Antibody variants against a peptidase A2 domain-containing protein

The antibody Fv covered a surface of the peptidase A2 domain-containing protein made up mainly of two helices and their neighboring loops. Glutamates and lysines lay close together there, interspersed with nonpolar side chains.

Target sequence: MPSVTINSSDLEKEGPILEVQFLISSDLEKKYIEEKKAIPEPITVKSLIDTGASACVIKKEIPEALGLKPTGVTKINTPSSKDHECYHYFMRMLIPSHGLIYEGPFISAPLEGQEISSLIGRDVLKNGILIYIGYMNQFTFSLF

Starting Fv: VH: QITLKESGPTLVKPTQTLTLTCTFSGFDDDFNLIRVSWIRQPPGKALEWLASILGKTQKTYNPSLKSRLTVTKDTSKNQVVLTMTNMDPVDTATYYCARVLYNEFQYWGQGTLVTVSS VL: DIQMTQSPSSLSTSVGDRVTITCRASQDISDRLAWYQQKPGKAPKLLIYDADILESGVASRFSGSGSGTDFTFTISSLQPEDVATYFCQQDFSKYWTFGQGTKLEIK

Modelled complex:
Amino acid sequence: MPSVTINSSDLEKEGPILEVQFLISSDLEKKYIEEKKAIPEPITVKSLIDTGASACVIKKEIPEALGLKPTGVTKINTPSSKDHECYHYFMRMLIPSHGLIYEGPFISAPLEGQEISSLIGRDVLKNGILIYIGYMNQFTFSLF
Amino acid sequence: QITLKESGPTLVKPTQTLTLTCTFSGFDDDFNLIRVSWIRQPPGKALEWLASILGKTQKTYNPSLKSRLTVTKDTSKNQVVLTMTNMDPVDTATYYCARVLYNEFQYWGQGTLVTVSS
Amino acid sequence: DIQMTQSPSSLSTSVGDRVTITCRASQDISDRLAWYQQKPGKAPKLLIYDADILESGVASRFSGSGSGTDFTFTISSLQPEDVATYFCQQDFSKYWTFGQGTKLEIK
């Protein structure tokens, strides 16, 4: 079971943050190889492990920089807007120590605050272990 | 609304180095994740792509001009800088910066005409 | 590098006419072609990407087709505001290149 332990300078303020890489989907990569098209380099960003998120979320700039167009859209109503569109993108997410941790749809949304570009939600966490040791400013993330 | 603006000298002499700055404003996107290109157009002629940059390290240059070009990004100032050495009168052109989305040039600056002349 | 050759280099026709512009790549580029419109003194505007997909907010009279080496851009019924120079661009390789352009005028 791959595992990573992170010591944070301020876990309470920042949350459990780790570095991830985003890539085009494996099917699209095979297509590009067959067509001899240039393969986009991986994009490395900081991701927050968020037990409050039901699904993985990304900034739209990530798939845009990979040259990816949406694979779906959902319209939602919020208190301040009607027919707000949430675009979906099919792609891969890797952690260097774990390799591929998720391939599938990502929901694009604005992410406020620190330099966080993605959320790892419960659709990933259901396959792993998160140990949050707040008094030590430390967490461990293991995936099965 | 996103705005891109090119700035720099409008007249340079042959052999001099041109430095152009593209400044982004009016956007919420993470500038480090924005791909920016430089494109030029000699008067009455075709567009020529010069360079692109994503983040601070992912750079691509037009192979015919690579030895003369340098592109850099300053995320704290929302700026991308193009440097082109050994300017010649044939380099007289309007220079554009553009934001790349999905491998296409979606947003363009208004352009700046650079004349290379003695 | 991949050369893009447009034809015709210029075209003069009447309002309401069908306009056809072609772009040929020096090698197979799959569907990796975009079309831009450039009005005098202005920066280019993206009209079509992936050979045949219309950019959001672009009029439905514009269309594109083709794959491989031969691509076609069509205006189904020319309007006065369509006077411009039109360029194709390939994004198949990391070294992007443009066609030489087609200047479109109204008689």

All structures and binding effects described here were computed, and none was measured. HC and LC mark the antibody's heavy and light chains, each numbered sequentially; residues without a chain label belong to the target. Each round mutated the baseline, the best design up to that point, and its mutations were carried forward only where stated.

Round 1. HC Y102→Q / LC D50→A was disfavored by the calculation. HC Y102 had rested against E64, G67, L68 and K69, while LC D50 formed a salt bridge with K69. The variant could not be placed reliably, perhaps because glutamine lacks the broad ring that had covered this stretch.

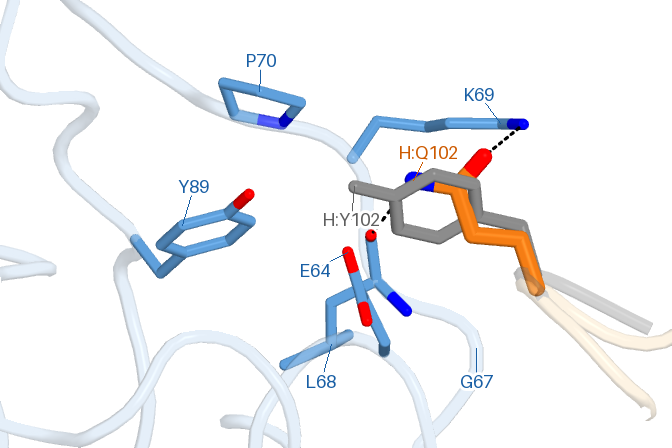
HC Y102→Q near target E64, G67, L68 and K69, with the old side chain gray, the new one orange and target residues blue. Only one of the repeated predictions is pictured each time, with dashes for its possible hydrogen bonds; the text follows the consensus of the predictions, so the two can differ.

Round 2. HC D29→K / LC F92→Y made binding less likely, by the model. HC D29 had paired with K60, close to the acidic E61 and E64, and LC F92 had lain against E35, K36 and K37. With no dependable structure, the effects of the reversed charge and the added hydroxyl could not be separated.

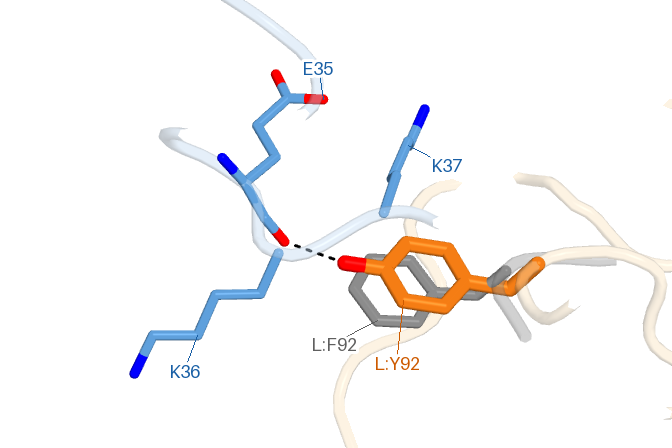
LC F92→Y beside target E35, K36 and K37.

Round 3. HC L33→M / HC L54→Y was disfavored by the calculation. HC L33 had touched E61, and HC L54 the nonpolar I43 and A65. Longer or bulkier side chains may have crowded these sites, although the new arrangement was uncertain.

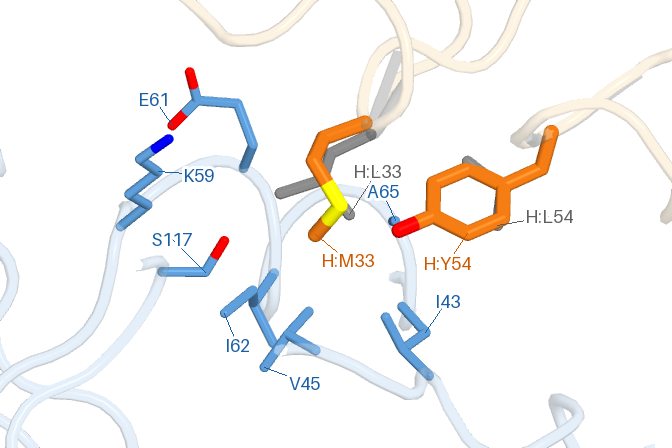
HC L33→M / HC L54→Y laid onto the baseline pose, near target I43, E61 and A65.

Round 4. With HC L33→V / HC R35→N, the model found binding less likely and gave no trustworthy complex. Both side chains became shorter, which could have drawn HC 33 away from E61 and removed the hydrogen bond from HC R35 to the A65 backbone.

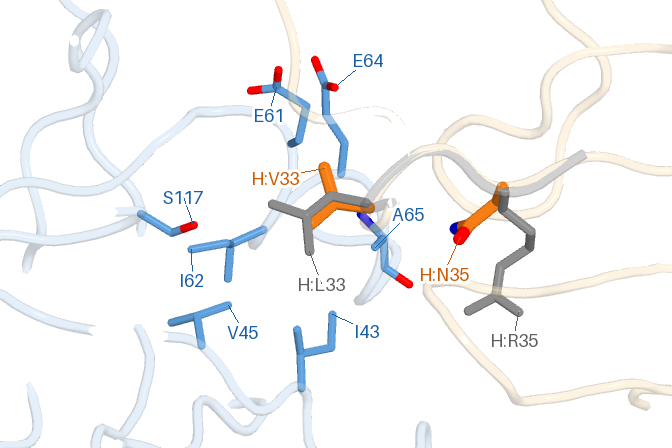
HC L33→V / HC R35→N laid onto the baseline pose, near target E61, I62 and A65.

Round 5. HC Y102→F / LC Y49→W left the design about as likely to bind, by the model. Phenylalanine retained the packing against E64, G67 and L68 but lost K69, which LC W49 touched as tyrosine had. This suggested that the rings mattered more than their hydroxyls.

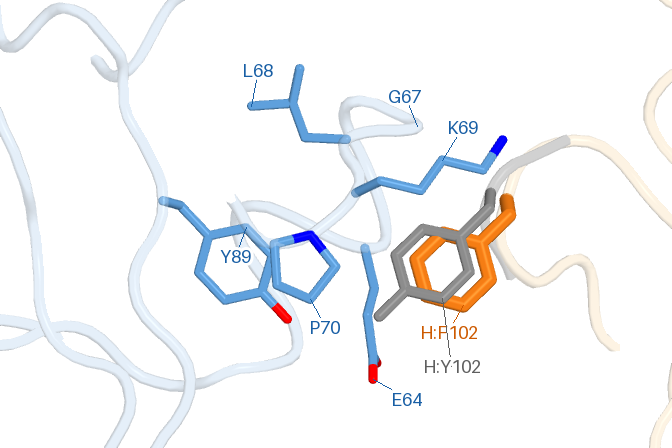
HC Y102→F beside target E64, G67, L68 and K69.

Round 6. HC D30→E / HC L54→V came out disfavored in the calculation, with its placement unresolved. HC D30 had made a salt bridge with K59 and a backbone hydrogen bond to E61. Glutamate preserved the charge, so its extra length, or valine's shorter reach toward I43 and A65, was a plausible cause.

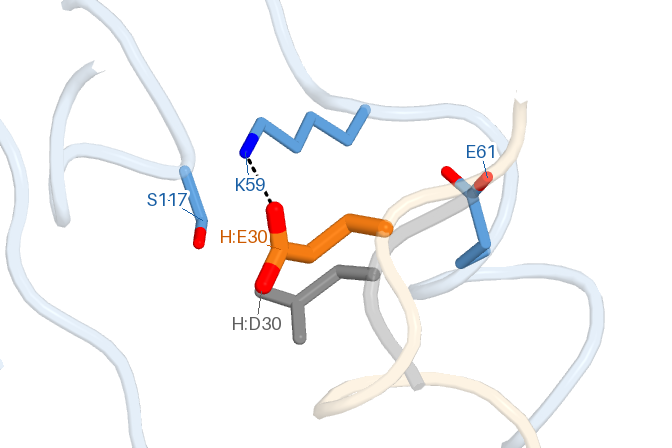
HC D30→E beside target K59, E61 and S117.

Round 7. HC Q58→Y / HC E104→Y lowered the modelled likelihood of binding. HC Q58 had leaned on E41 and hydrogen-bonded to the P42 backbone, whereas HC E104 only grazed K69. Either ring might have fitted poorly, but no reliable structure showed how.

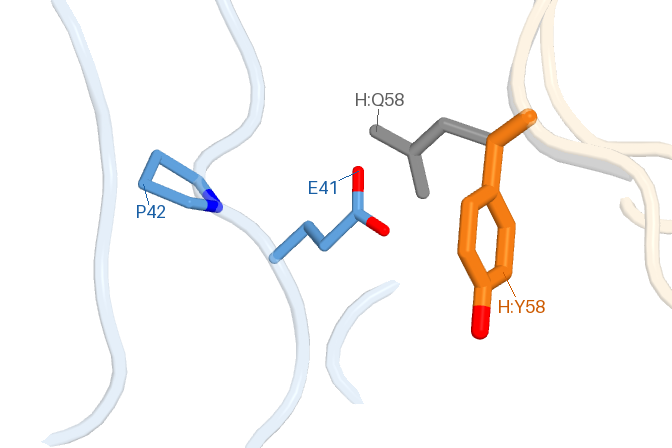
HC Q58→Y laid onto the baseline pose, near target E41 and P42.

Round 8. HC D29→P / HC D30→K was disfavored by the calculation. The aspartates had paired with K60 and K59, respectively. Although the new contacts were uncertain, proline may have constrained the loop while lysine brought a like charge toward K59.

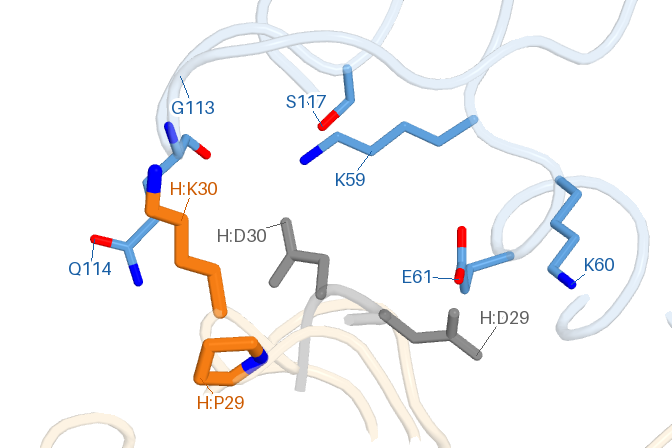
HC D29→P / HC D30→K beside target K59, K60 and E61.

Round 9. HC D29→K / HC L101→I was strongly favored by the calculation and became the baseline. HC K29 exchanged the salt bridge to K60 for one to E61, now with K60 as a like-charged neighbor. HC I101 packed against E64 as leucine had. Nearby, HC L33 gained contact with I62 and HC R99 was no longer close to K60, though HC D30 lost its backbone hydrogen bond to E61. These trades did not clearly explain so large a gain, and neither mutation was tested alone.

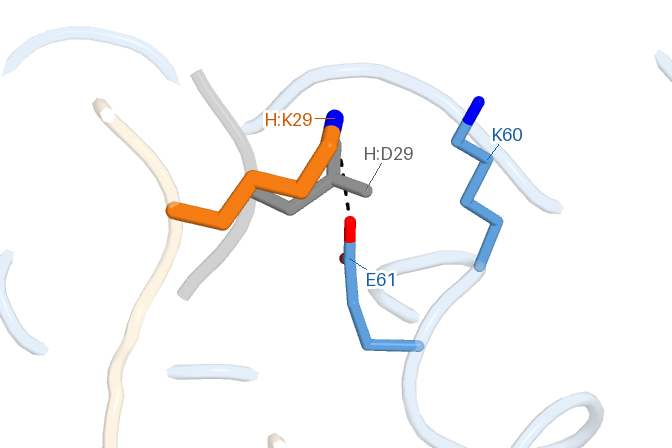
HC D29→K beside target K60 and E61.

Round 10. HC R35→K / HC N103→Q made binding far less likely, by the model. Lysine lost arginine's hydrogen bond to the A65 backbone and found no lasting contact, while HC 103 merely brushed G67 before and after. The likelier cause was the loss of arginine's long, hydrogen-bonding guanidinium side chain.

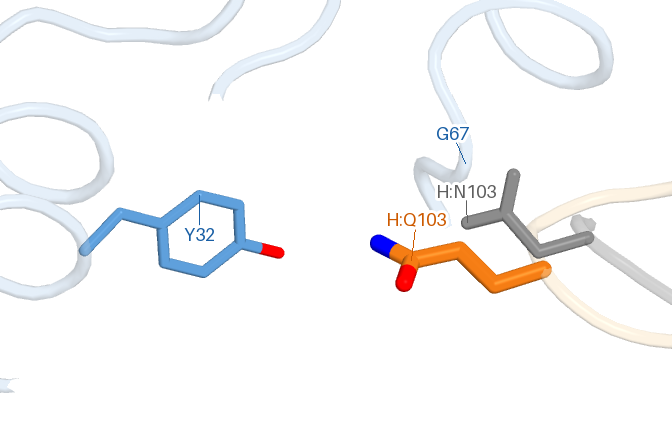
HC N103→Q near target Y32 and G67.

Round 11. LC F92→Y / LC K94→V was strongly disfavored by the calculation, which settled on no clear complex. LC F92 had packed against K36 and K37, its backbone hydrogen-bonded to that of A38; LC K94 scarcely reached A38. Tyrosine at LC 92 had now appeared in two disfavored pairs, casting suspicion on its hydroxyl without isolating it.

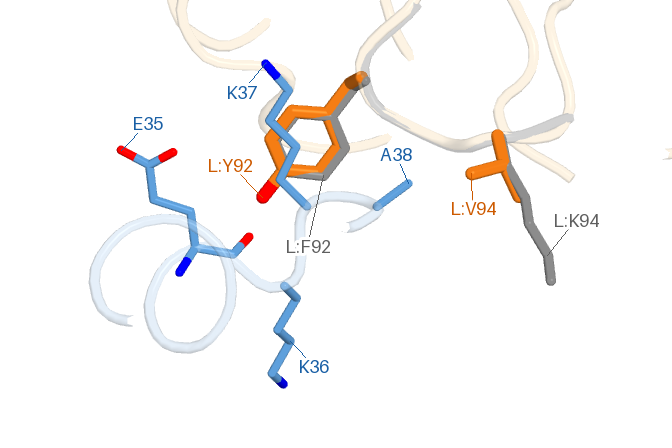
LC F92→Y / LC K94→V laid onto the baseline pose, near target K36, K37 and A38.

Round 12. After HC L33→D / LC R32→K, the model rated binding far less likely. HC L33 had nestled against K59, E61 and I62, and LC R32 against K37. The variant's geometry was unresolved, but replacing leucine with a carboxylate beside E61 seemed the harsher change.

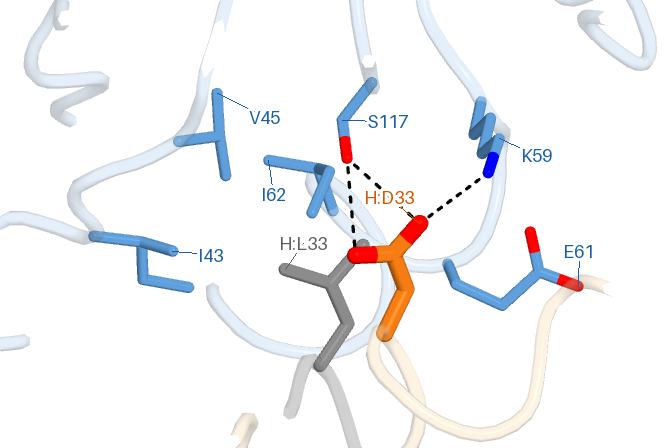
HC L33→D beside target K59, E61 and I62.

Round 13. HC D30→E / HC I34→Q was heavily disfavored by the calculation and had no dependable placement. HC D30 had paired with K59 and hydrogen-bonded to S117, while HC I34 hardly met E61. As in round 6, glutamate may have been too long, though losing isoleucine could also have disturbed the antibody's own packing.

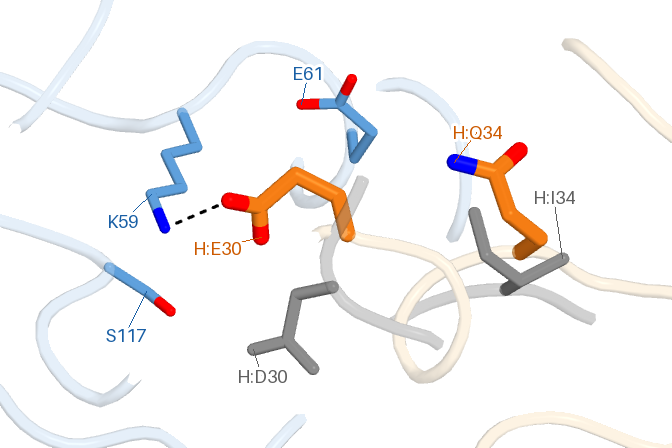
HC D30→E / HC I34→Q near target K59, E61 and S117.

Round 14. HC L33→V / HC Y102→F was far less likely to bind, by the model, and its contacts were uncertain. HC Y102 had covered E64, G67 and L68, with a hydrogen bond between its backbone and that of E64. Since phenylalanine was tolerated in round 5, suspicion fell on valine, perhaps too short to span K59, E61 and I62.

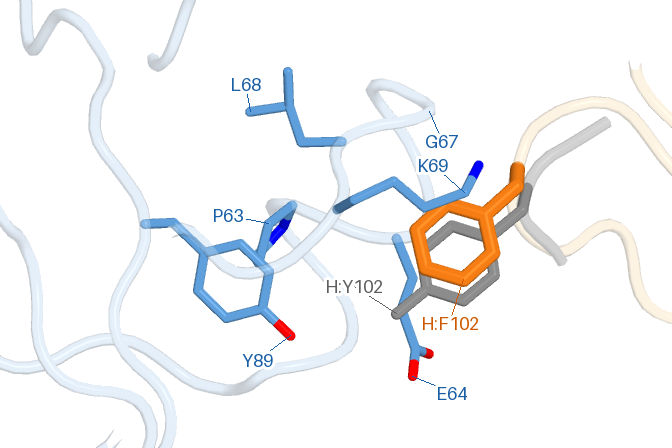
HC Y102→F beside target E64, G67 and L68.

Round 15. LC R32→H / LC D50→T was favored by the calculation, and both mutations entered the baseline. Histidine kept the packing against K37 without arginine's positive charge near K37 and K69, and LC D91 gained a backbone hydrogen bond to K37. Threonine gave up the K69 salt bridge for a glancing contact. Reduced repulsion and the new hydrogen bond plausibly outweighed that loss.

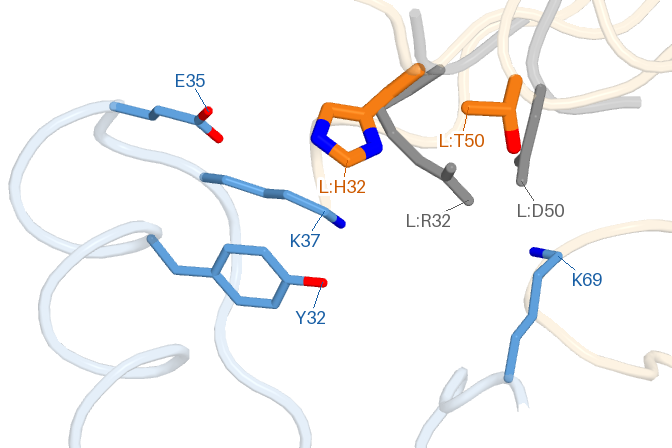
LC R32→H / LC D50→T near target E35, K37 and K69.

Round 16. HC K29→D / HC N103→W made binding more likely, by the model, and was carried forward. Asparagine had only skimmed K37 and G67, whereas tryptophan packed against P40, L66 and G67. HC D29 returned to its salt bridge with K60, near the like charges of E61 and E64. HC D30 regained its backbone hydrogen bond to E61, and HC R99 again lay near K60. The indole's nonpolar contact was a plausible source of the gain, though it was not isolated.

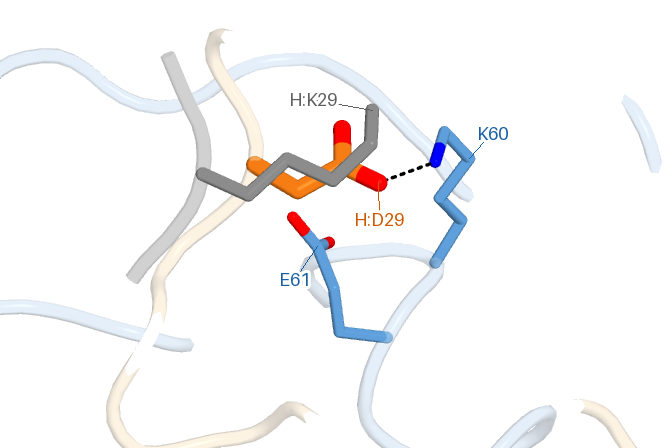
HC K29→D beside target K60 and E61.

Round 17. HC Q58→N / HC I101→V was neither favored nor disfavored by the calculation, so the baseline stood. Asparagine lost the hydrogen bond to the P42 backbone and most of the E41 contact, while valine still packed against E64. The HC Q58 contacts therefore seemed dispensable in this setting.

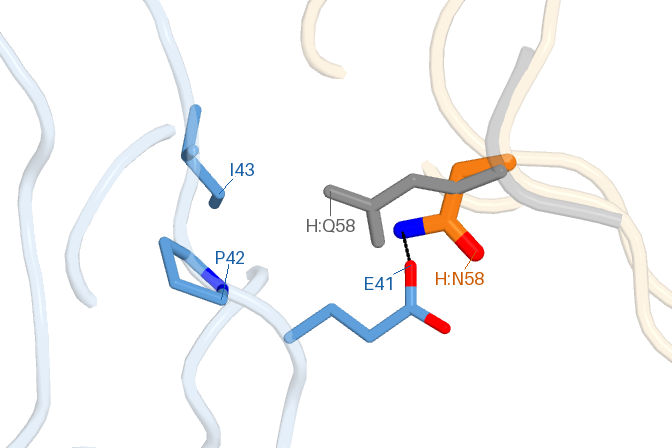
HC Q58→N near target E41, P42 and I43.

The best design came from round 16 and was far more likely to bind than the start, by the model. It carried HC L101→I / HC N103→W / LC R32→H / LC D50→T, with HC 29 back at aspartate.

Final Fv: VH: QITLKESGPTLVKPTQTLTLTCTFSGFDDDFNLIRVSWIRQPPGKALEWLASILGKTQKTYNPSLKSRLTVTKDTSKNQVVLTMTNMDPVDTATYYCARVIYWEFQYWGQGTLVTVSS VL: DIQMTQSPSSLSTSVGDRVTITCRASQDISDHLAWYQQKPGKAPKLLIYTADILESGVASRFSGSGSGTDFTFTISSLQPEDVATYFCQQDFSKYWTFGQGTKLEIK

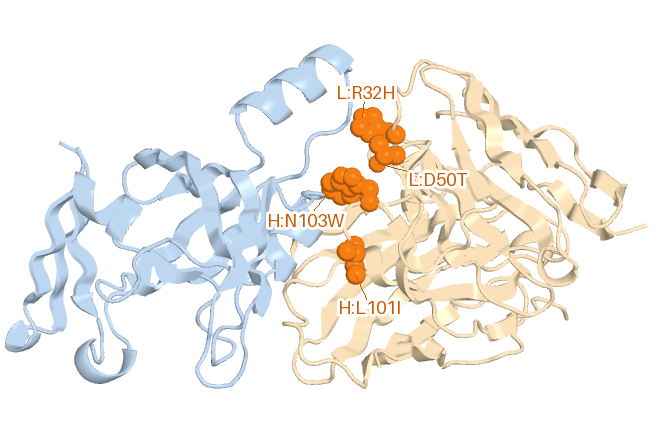
The whole final complex, with the target pale blue, the antibody pale orange and side chains that differ from the start as orange spheres.

The predictions favored a heavy chain fitted closely to the target from K59 to K69. They pointed to aspartate at HC 30 for K59, leucine at HC 33 against E61 and I62, arginine at HC 35 for the A65 backbone, and leucine at HC 54 over I43 and A65. Beside the salt bridge from HC R99 to E64, they favored isoleucine or valine at HC 101, an aromatic ring at HC 102, and tryptophan at HC 103 against P40 and L66. HC 29 accommodated either charge, probably because both K60 and E61 were within reach.

On the light chain, the predictions favored an aromatic LC 49 against K69, phenylalanine at LC 92 along E35 to A38, and histidine at LC 32 together with threonine at LC 50. They argued against lengthening HC D30, replacing HC L33, HC R35 or HC L54, removing the HC 102 ring, or adding a hydroxyl at LC 92. Because mutations always came in pairs, each single-position preference remained an inference.